Scientist: Which surface does this minibinder cover on its target, a DUF600 domain-containing protein?

The target sequence is: MTYEDLYRRIAQIVFSCGPKGARELIVKAELFADDEGGEYQFDYLDENGEPDWFEPDAQAIGDLTEALKDFQQYFVDNEMTEGKPVWNKCIVVINVPEESISIDVQYE

The starting binder is: MKIEIVEIEVDAEDFEDVLDEIIEKYKDEVDEIIVIAKIKNNKGGESILEVESDLTDLNKGGPMIIVYYPLN

In silico complex, binder last:
């Protein structure tokens, strides 16, 4: 699976669970190192640019966890960790009108 | 500080609505809520989610959702 395929997979999951009228979707994730799970916060900007939060459906949360774990593994498999342990935190931001995604991986 | 811990078993399709109902029920009664949810889908997949929300400061963003086992 390519880097672009993984980006698209993550975007499709987050787009599918975003509230109606949202202009921006924001997901803060921390993946557990020795576990299948992670921690999440889901926020959005409404049609007026005002911040709020949302809870995705349970299937979307599970699918997102698997997609982010695969994205993390891609960094390991392709030696993209810059000589450090692989990232476990990221921020996903979707611009809904422009249909664009950014994923900022964070090393600690 | 008053903390309420709620344990539920719920179908995956009902999770959002049940969670909203629980938060609404307790938002004026306690400072923090922790919901531990056993989730099932119609394919026999199971998940355990924990939702932690500080109900005293709605400006700090949404609840933390902890996934112990992702659904299927």
């Amino acid at each position: 699976m390519t880097y672009e395929d993984l980006y698209r997979r993550i975007a499709q999951i987050v787009f599918s669970c975003g509230p109606k009228g949202a202009r921006e979707l924001i997901v803060k994730a921390e993946l557990f190192a020795d576990d299948e799970g992670g921690e999440y916060q889901f926020d959005y900007l409404d049609e007026n640019g005002e911040p709020d939060w949302f809870e995705p459906d349970a299937q979307a949360i599970g699918d997102l966890t698997e997609a982010l774990k695969d994205f993390q593994q891609y960094f390991v498999d392709n030696e993209m960790t810059e000589g450090k342990p692989v990232w476990n935190k990221c921020i996903v931001v979707i611009n809904v009108p422009e249909e664009s995604i950014s994923i900022d991986v964070q090393y600690e | 500080m008053k903390i309420e811990i709620v344990e539920i078993e719920v179908d995956a399709e009902d999770f959002e609505d049940v969670l909203d109902e629980i938060i609404e029920k307790y938002k004026d009664e306690v400072d923090e809520i922790i919901v531990i949810a056993k989730i099932k889908n119609n394919k026999g997949g199971e998940s355990i989610l924990e939702v932690e929300s500080d109900l005293t400061d709605l400006n700090k963003g949404g609840p933390m959702i902890i996934v112990y086992y992702p659904l299927n």

Colleague: It covers an exposed strand around target Y40, a neighboring strand and loop from W53 to D57, and a helix beginning at A58. All structures and binding outcomes here are computed, not measured. Each variant is compared with the parent, the best design so far.

Scientist: What does L71T do?

Colleague: Predicted affinity falls sharply. Binder L71, in the terminal loop, rests against target A58 and Q59 and makes a backbone hydrogen bond to Q59. The variant cannot be placed reliably, but threonine may be too short and polar to replace that packing.

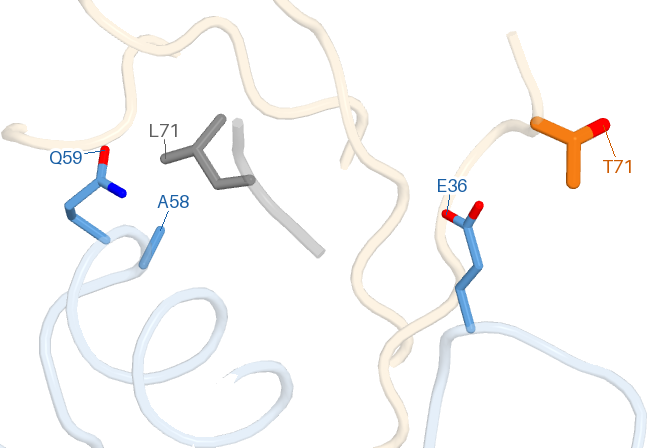
L71T is overlaid on the parent's pose near target E36, A58 and Q59, with the old side chain gray, the new orange and target residues blue. These views use one predicted model apiece and draw its polar contacts as dashes; only those that persist from model to model count as bonds in the text.

Scientist: And E16M with L71F?

Colleague: The pair is expected to reduce affinity greatly. Binder E16, in the first helix, lies against target E55, P56 and D57. Methionine removes its charge, while phenylalanine enlarges position 71. No dependable pose emerges, and neither change can be blamed separately.

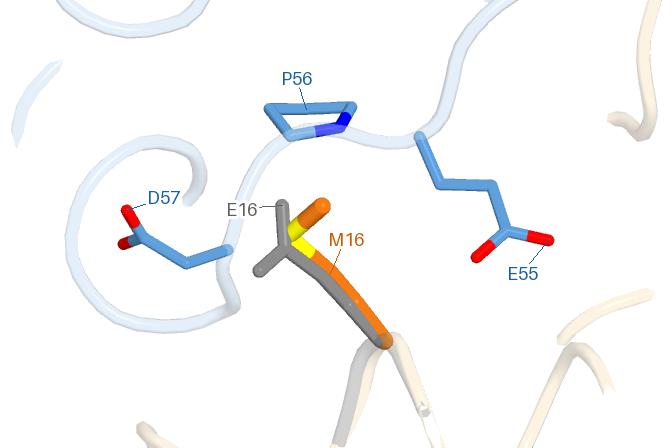
E16M is shown with target E55, P56 and D57.

Scientist: How does Y68N fare?

Colleague: It is predicted to destabilize the complex severely. Binder Y68, on the fourth strand, only grazes target G37, and the variant's placement is uncertain, so the contacts do not explain the loss.

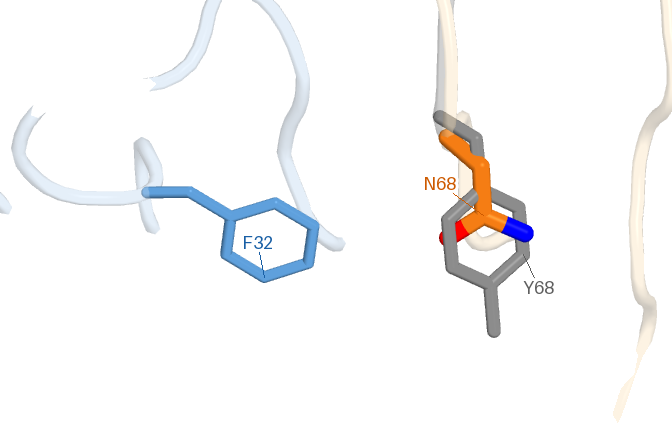
Y68N appears beside target F32.

Scientist: What about D20L with I66H?

Colleague: Predicted binding is greatly reduced, with no reliable pose. Leucine removes a helix charge near target E55, while histidine replaces a strand isoleucine lying against target F32 and E39. Losing that packing might outweigh any relief of repulsion, though the effects are not separated.

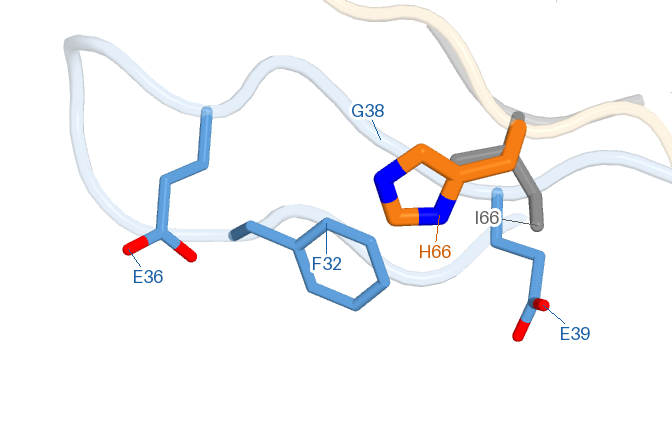
I66H is shown with target F32, E36, G38 and E39.

Scientist: What happens with I23P?

Colleague: Predicted affinity drops steeply. Binder I23 meets target W53 from the first helix. Proline lacks the amide hydrogen used in helical bonding, so it probably distorts this support, although the variant gives no trustworthy pose to inspect.

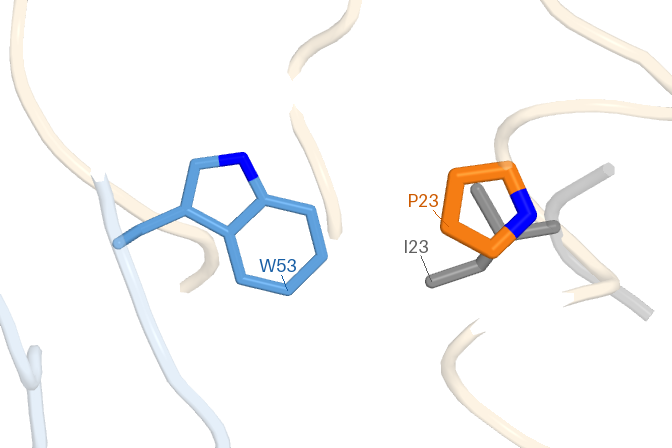
I23P appears beside target W53.

Scientist: And V67L?

Colleague: It is expected to reduce affinity, though less severely. Binder V67 touches target G37 and Y40 and pairs its backbone with G38. The variant's pose is unresolved; leucine is longer and less inclined to form strands, so it may fit this pairing poorly.

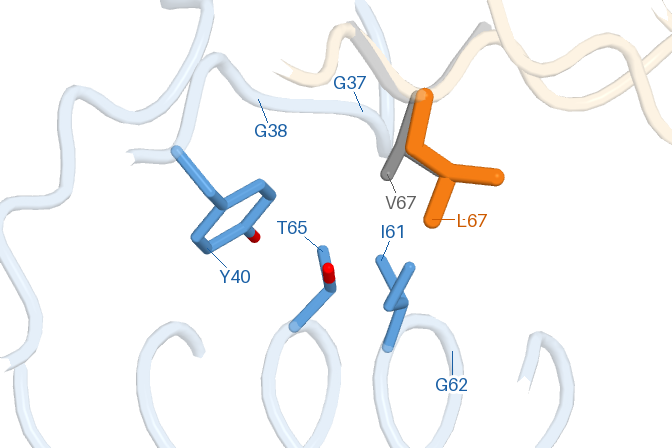
V67L is shown with target G37, G38, Y40, I61, G62 and T65.

Scientist: What does E16N do?

Colleague: Predicted affinity rises, and this becomes the parent. Binder E16 sits close to the similarly charged target D57. Neutral asparagine keeps contact with target E55 and hydrogen bonds to the P56 backbone, plausibly trading repulsion for attraction.

The pose also shifts. Binder L49 gains packing with target A58, and binder L58 and M64 with target W53. Hydrogen bonds disappear between binder N41 and target Q59, and between binder G62 and target Q41 and D43, so the effect may extend beyond position 16.

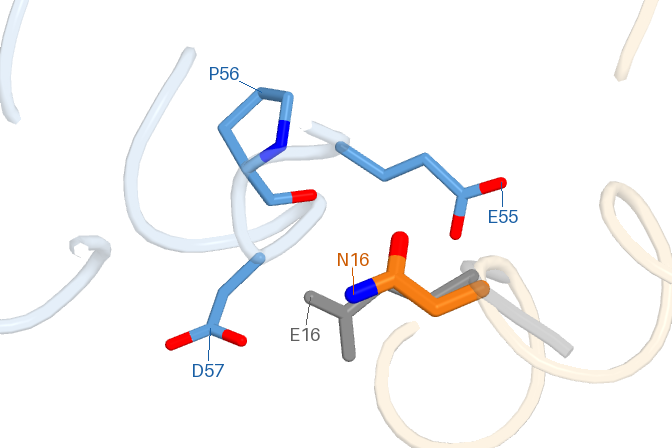
E16N is shown with target E55, P56 and D57.

Scientist: On that parent, what about N41D with V67R?

Colleague: The pair is predicted to stabilize the complex, and both changes carry forward. In the shifted pose, binder V67 lies against target F32 and E39. Arginine gives up the F32 packing but keeps E39 and forms a salt bridge with it. Binder position 41, on the second strand, only brushes target Q59 before and after. The new charge pair is a plausible cause, but neither change is tested alone.

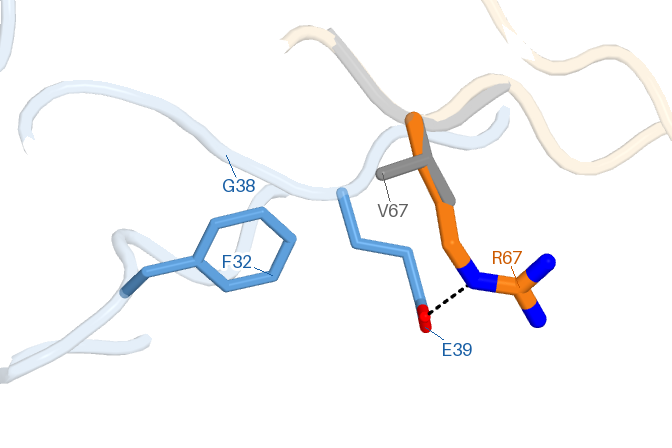
V67R appears with target F32, G38 and E39.

Scientist: How about M64K with R67M?

Colleague: Predicted binding is sharply reduced. On the fourth strand, binder M64 covers target W53 and E55, and R67 pairs with target E39. Methionine cannot keep that salt bridge, and charged lysine may suit the tryptophan surface poorly. With no reliable pose, either or both could matter.

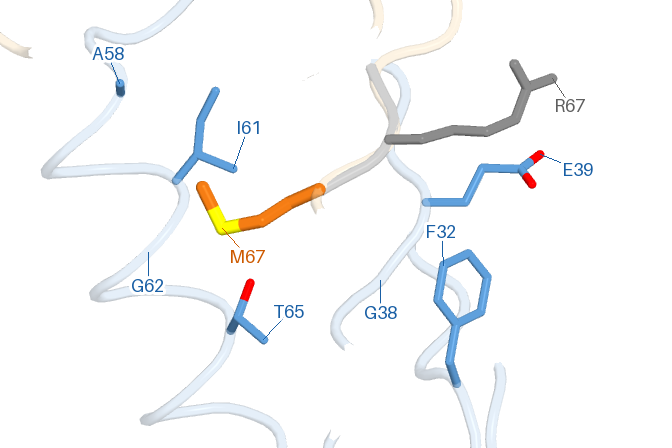
R67M is shown with target residues including F32, G38 and E39.

Scientist: And Y69F?

Colleague: Predicted binding is essentially unchanged, so the parent stays. Either ring at this strand position rests against target F32, suggesting the hydroxyl is dispensable. Binder K60 gains a backbone hydrogen bond to target W53 without evident benefit.

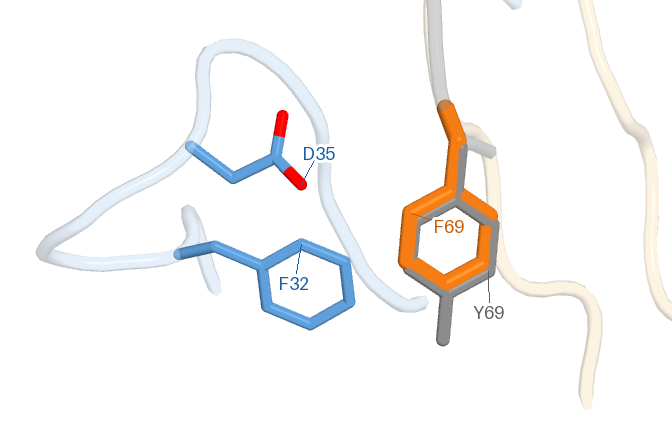
Y69F appears with target F32 and D35.

Scientist: What does F15Y do?

Colleague: Predicted affinity stays about level, and the change is dropped. Binder F15, in the first helix, sits against target A58, whereas tyrosine only skims P56 and A58. This contact seems to tolerate some loosening.

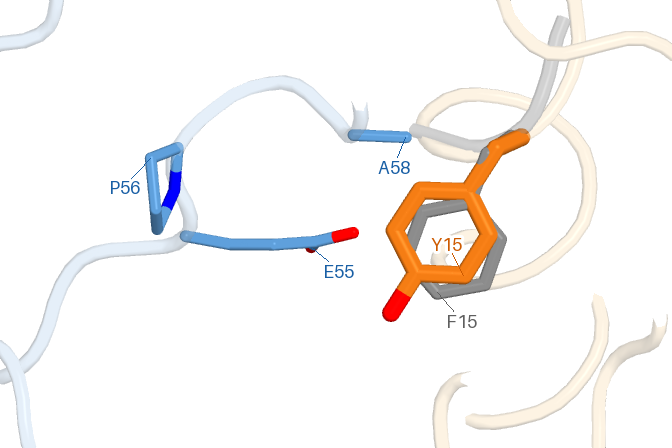
F15Y is shown with target E55, P56 and A58.

Scientist: What about G61R?

Colleague: It is expected to leave affinity much the same and is not kept. Binder G61, in a loop, lightly touches target P51 and D52. Arginine reaches target W53, but ordering a long, flexible side chain may offset the added packing.

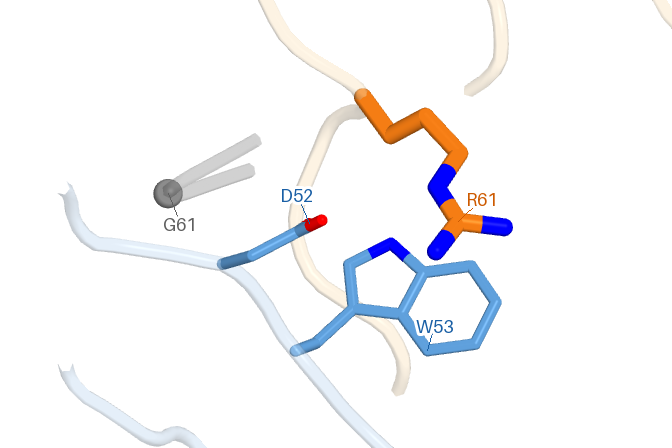
G61R is shown near target D52 and W53, with the parent overlaid on the variant's pose.

Scientist: And I66L?

Colleague: Predicted binding is about unchanged, so isoleucine stays. Binder I66 now pairs its backbone with target Y40, a role binder I65 holds in the starting pose, and nestles against target F42, P56 and I61. Leucine retains the pairing and the F42 contact, which apparently suffice with an aliphatic side chain.

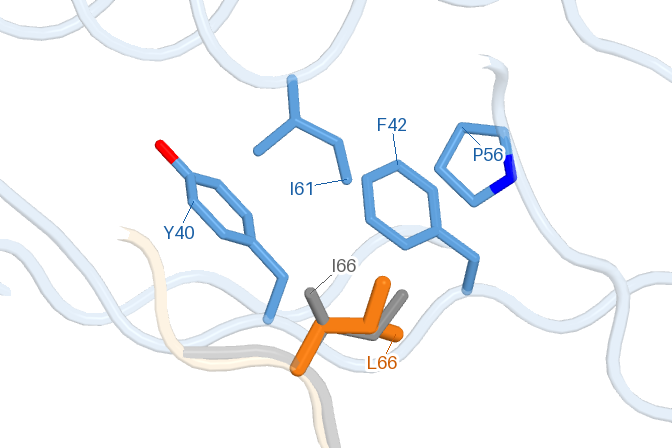
I66L appears with target Y40, F42, P56 and I61.

Scientist: How does M64Q with Y69F fare?

Colleague: Predicted affinity hardly moves, and neither is retained. Glutamine keeps methionine's contact with target W53, and phenylalanine still meets target F32. Binder positions 64 and 16 both lose their packing against target E55, suggesting those contacts contribute little.

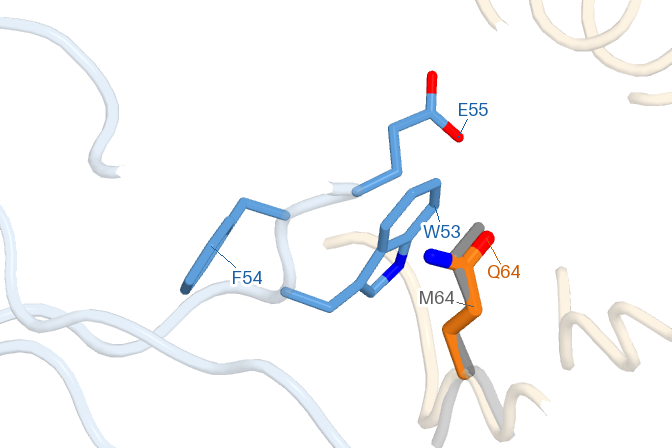
M64Q is shown with target W53, F54 and E55.

Scientist: What happens with G45R?

Colleague: It is expected to enhance affinity and becomes the parent. Binder G45, on the third strand, has no consistent target contact. Arginine lies along target G62, D63 and E66, forms salt bridges with both acids, and hydrogen bonds to the backbone of target Q59 and G62. Its reach, positive charge and multiple donors seem well matched to this acidic helix. Elsewhere, binder D41 gains packing with target Q59 and binder L58 a backbone hydrogen bond to target W53, while binder N16 loses its packing against target E55.

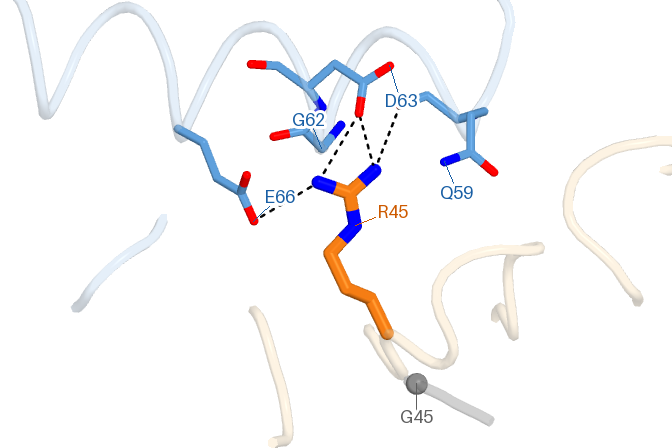
G45R appears with target Q59, G62, D63 and E66.

Scientist: And I66H with Y68S?

Colleague: Together they are predicted to destabilize the complex greatly, so the parent stands. Both positions keep their backbone pairing, with target Y40 and G38 respectively. However, serine loses the tyrosine's packing against target I61, G62 and T65, while histidine keeps target F42 and I61 but loses P56. Hydrogen bonds from binder R45 to target Q59 and binder L58 to target W53 also vanish. Neither change is isolated, but backbone pairing alone seems insufficient.

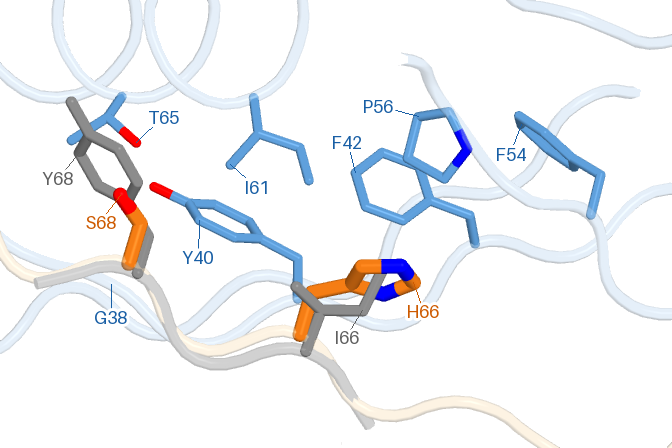
I66H and Y68S are shown with target G38, Y40, F42, P56, I61 and T65.

Scientist: Which design is best overall?

Colleague: The one carrying E16N, N41D, G45R and V67R, whose predicted binding is greatly improved over the start.

Its sequence is: MKIEIVEIEVDAEDFNDVLDEIIEKYKDEVDEIIVIAKIKDNKGRESILEVESDLTDLNKGGPMIIRYYPLN

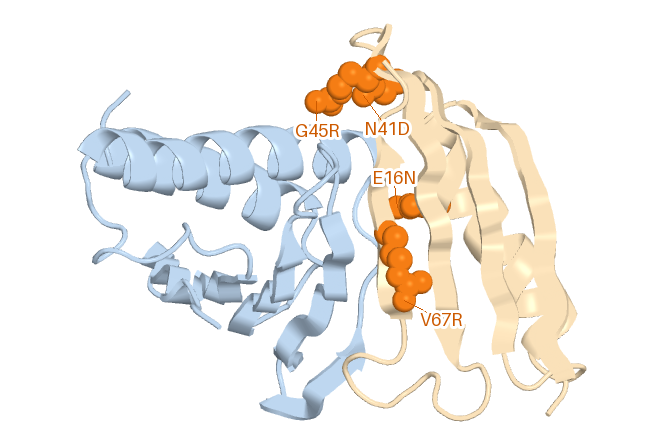
The final complex shows the target in pale blue and the binder in pale orange, with side chains that differ from the start as orange spheres.

Scientist: What does this target want from a binder?

Colleague: The predictions favor a strand paired with target Y40 and G38 and supported by side-chain packing: isoleucine or leucine at binder position 66, and tyrosine at 68 against the target helix. Around it, they favor arginine at binder 45 for target D63 and E66, probably arginine at 67 for target E39, and neutral asparagine at 16 beside target P56 and D57. Binder position 69 accepts phenylalanine or tyrosine against target F32, and 64 appears to accept methionine or glutamine against target W53.

They disfavor proline in the first helix, an acid at binder 16, and small polar residues at 68. In the starting pose, threonine at 71 and leucine at 67 also fare poorly. Histidine at 66, lysine at 64 and methionine at 67 deserve caution, though each appears only alongside another change.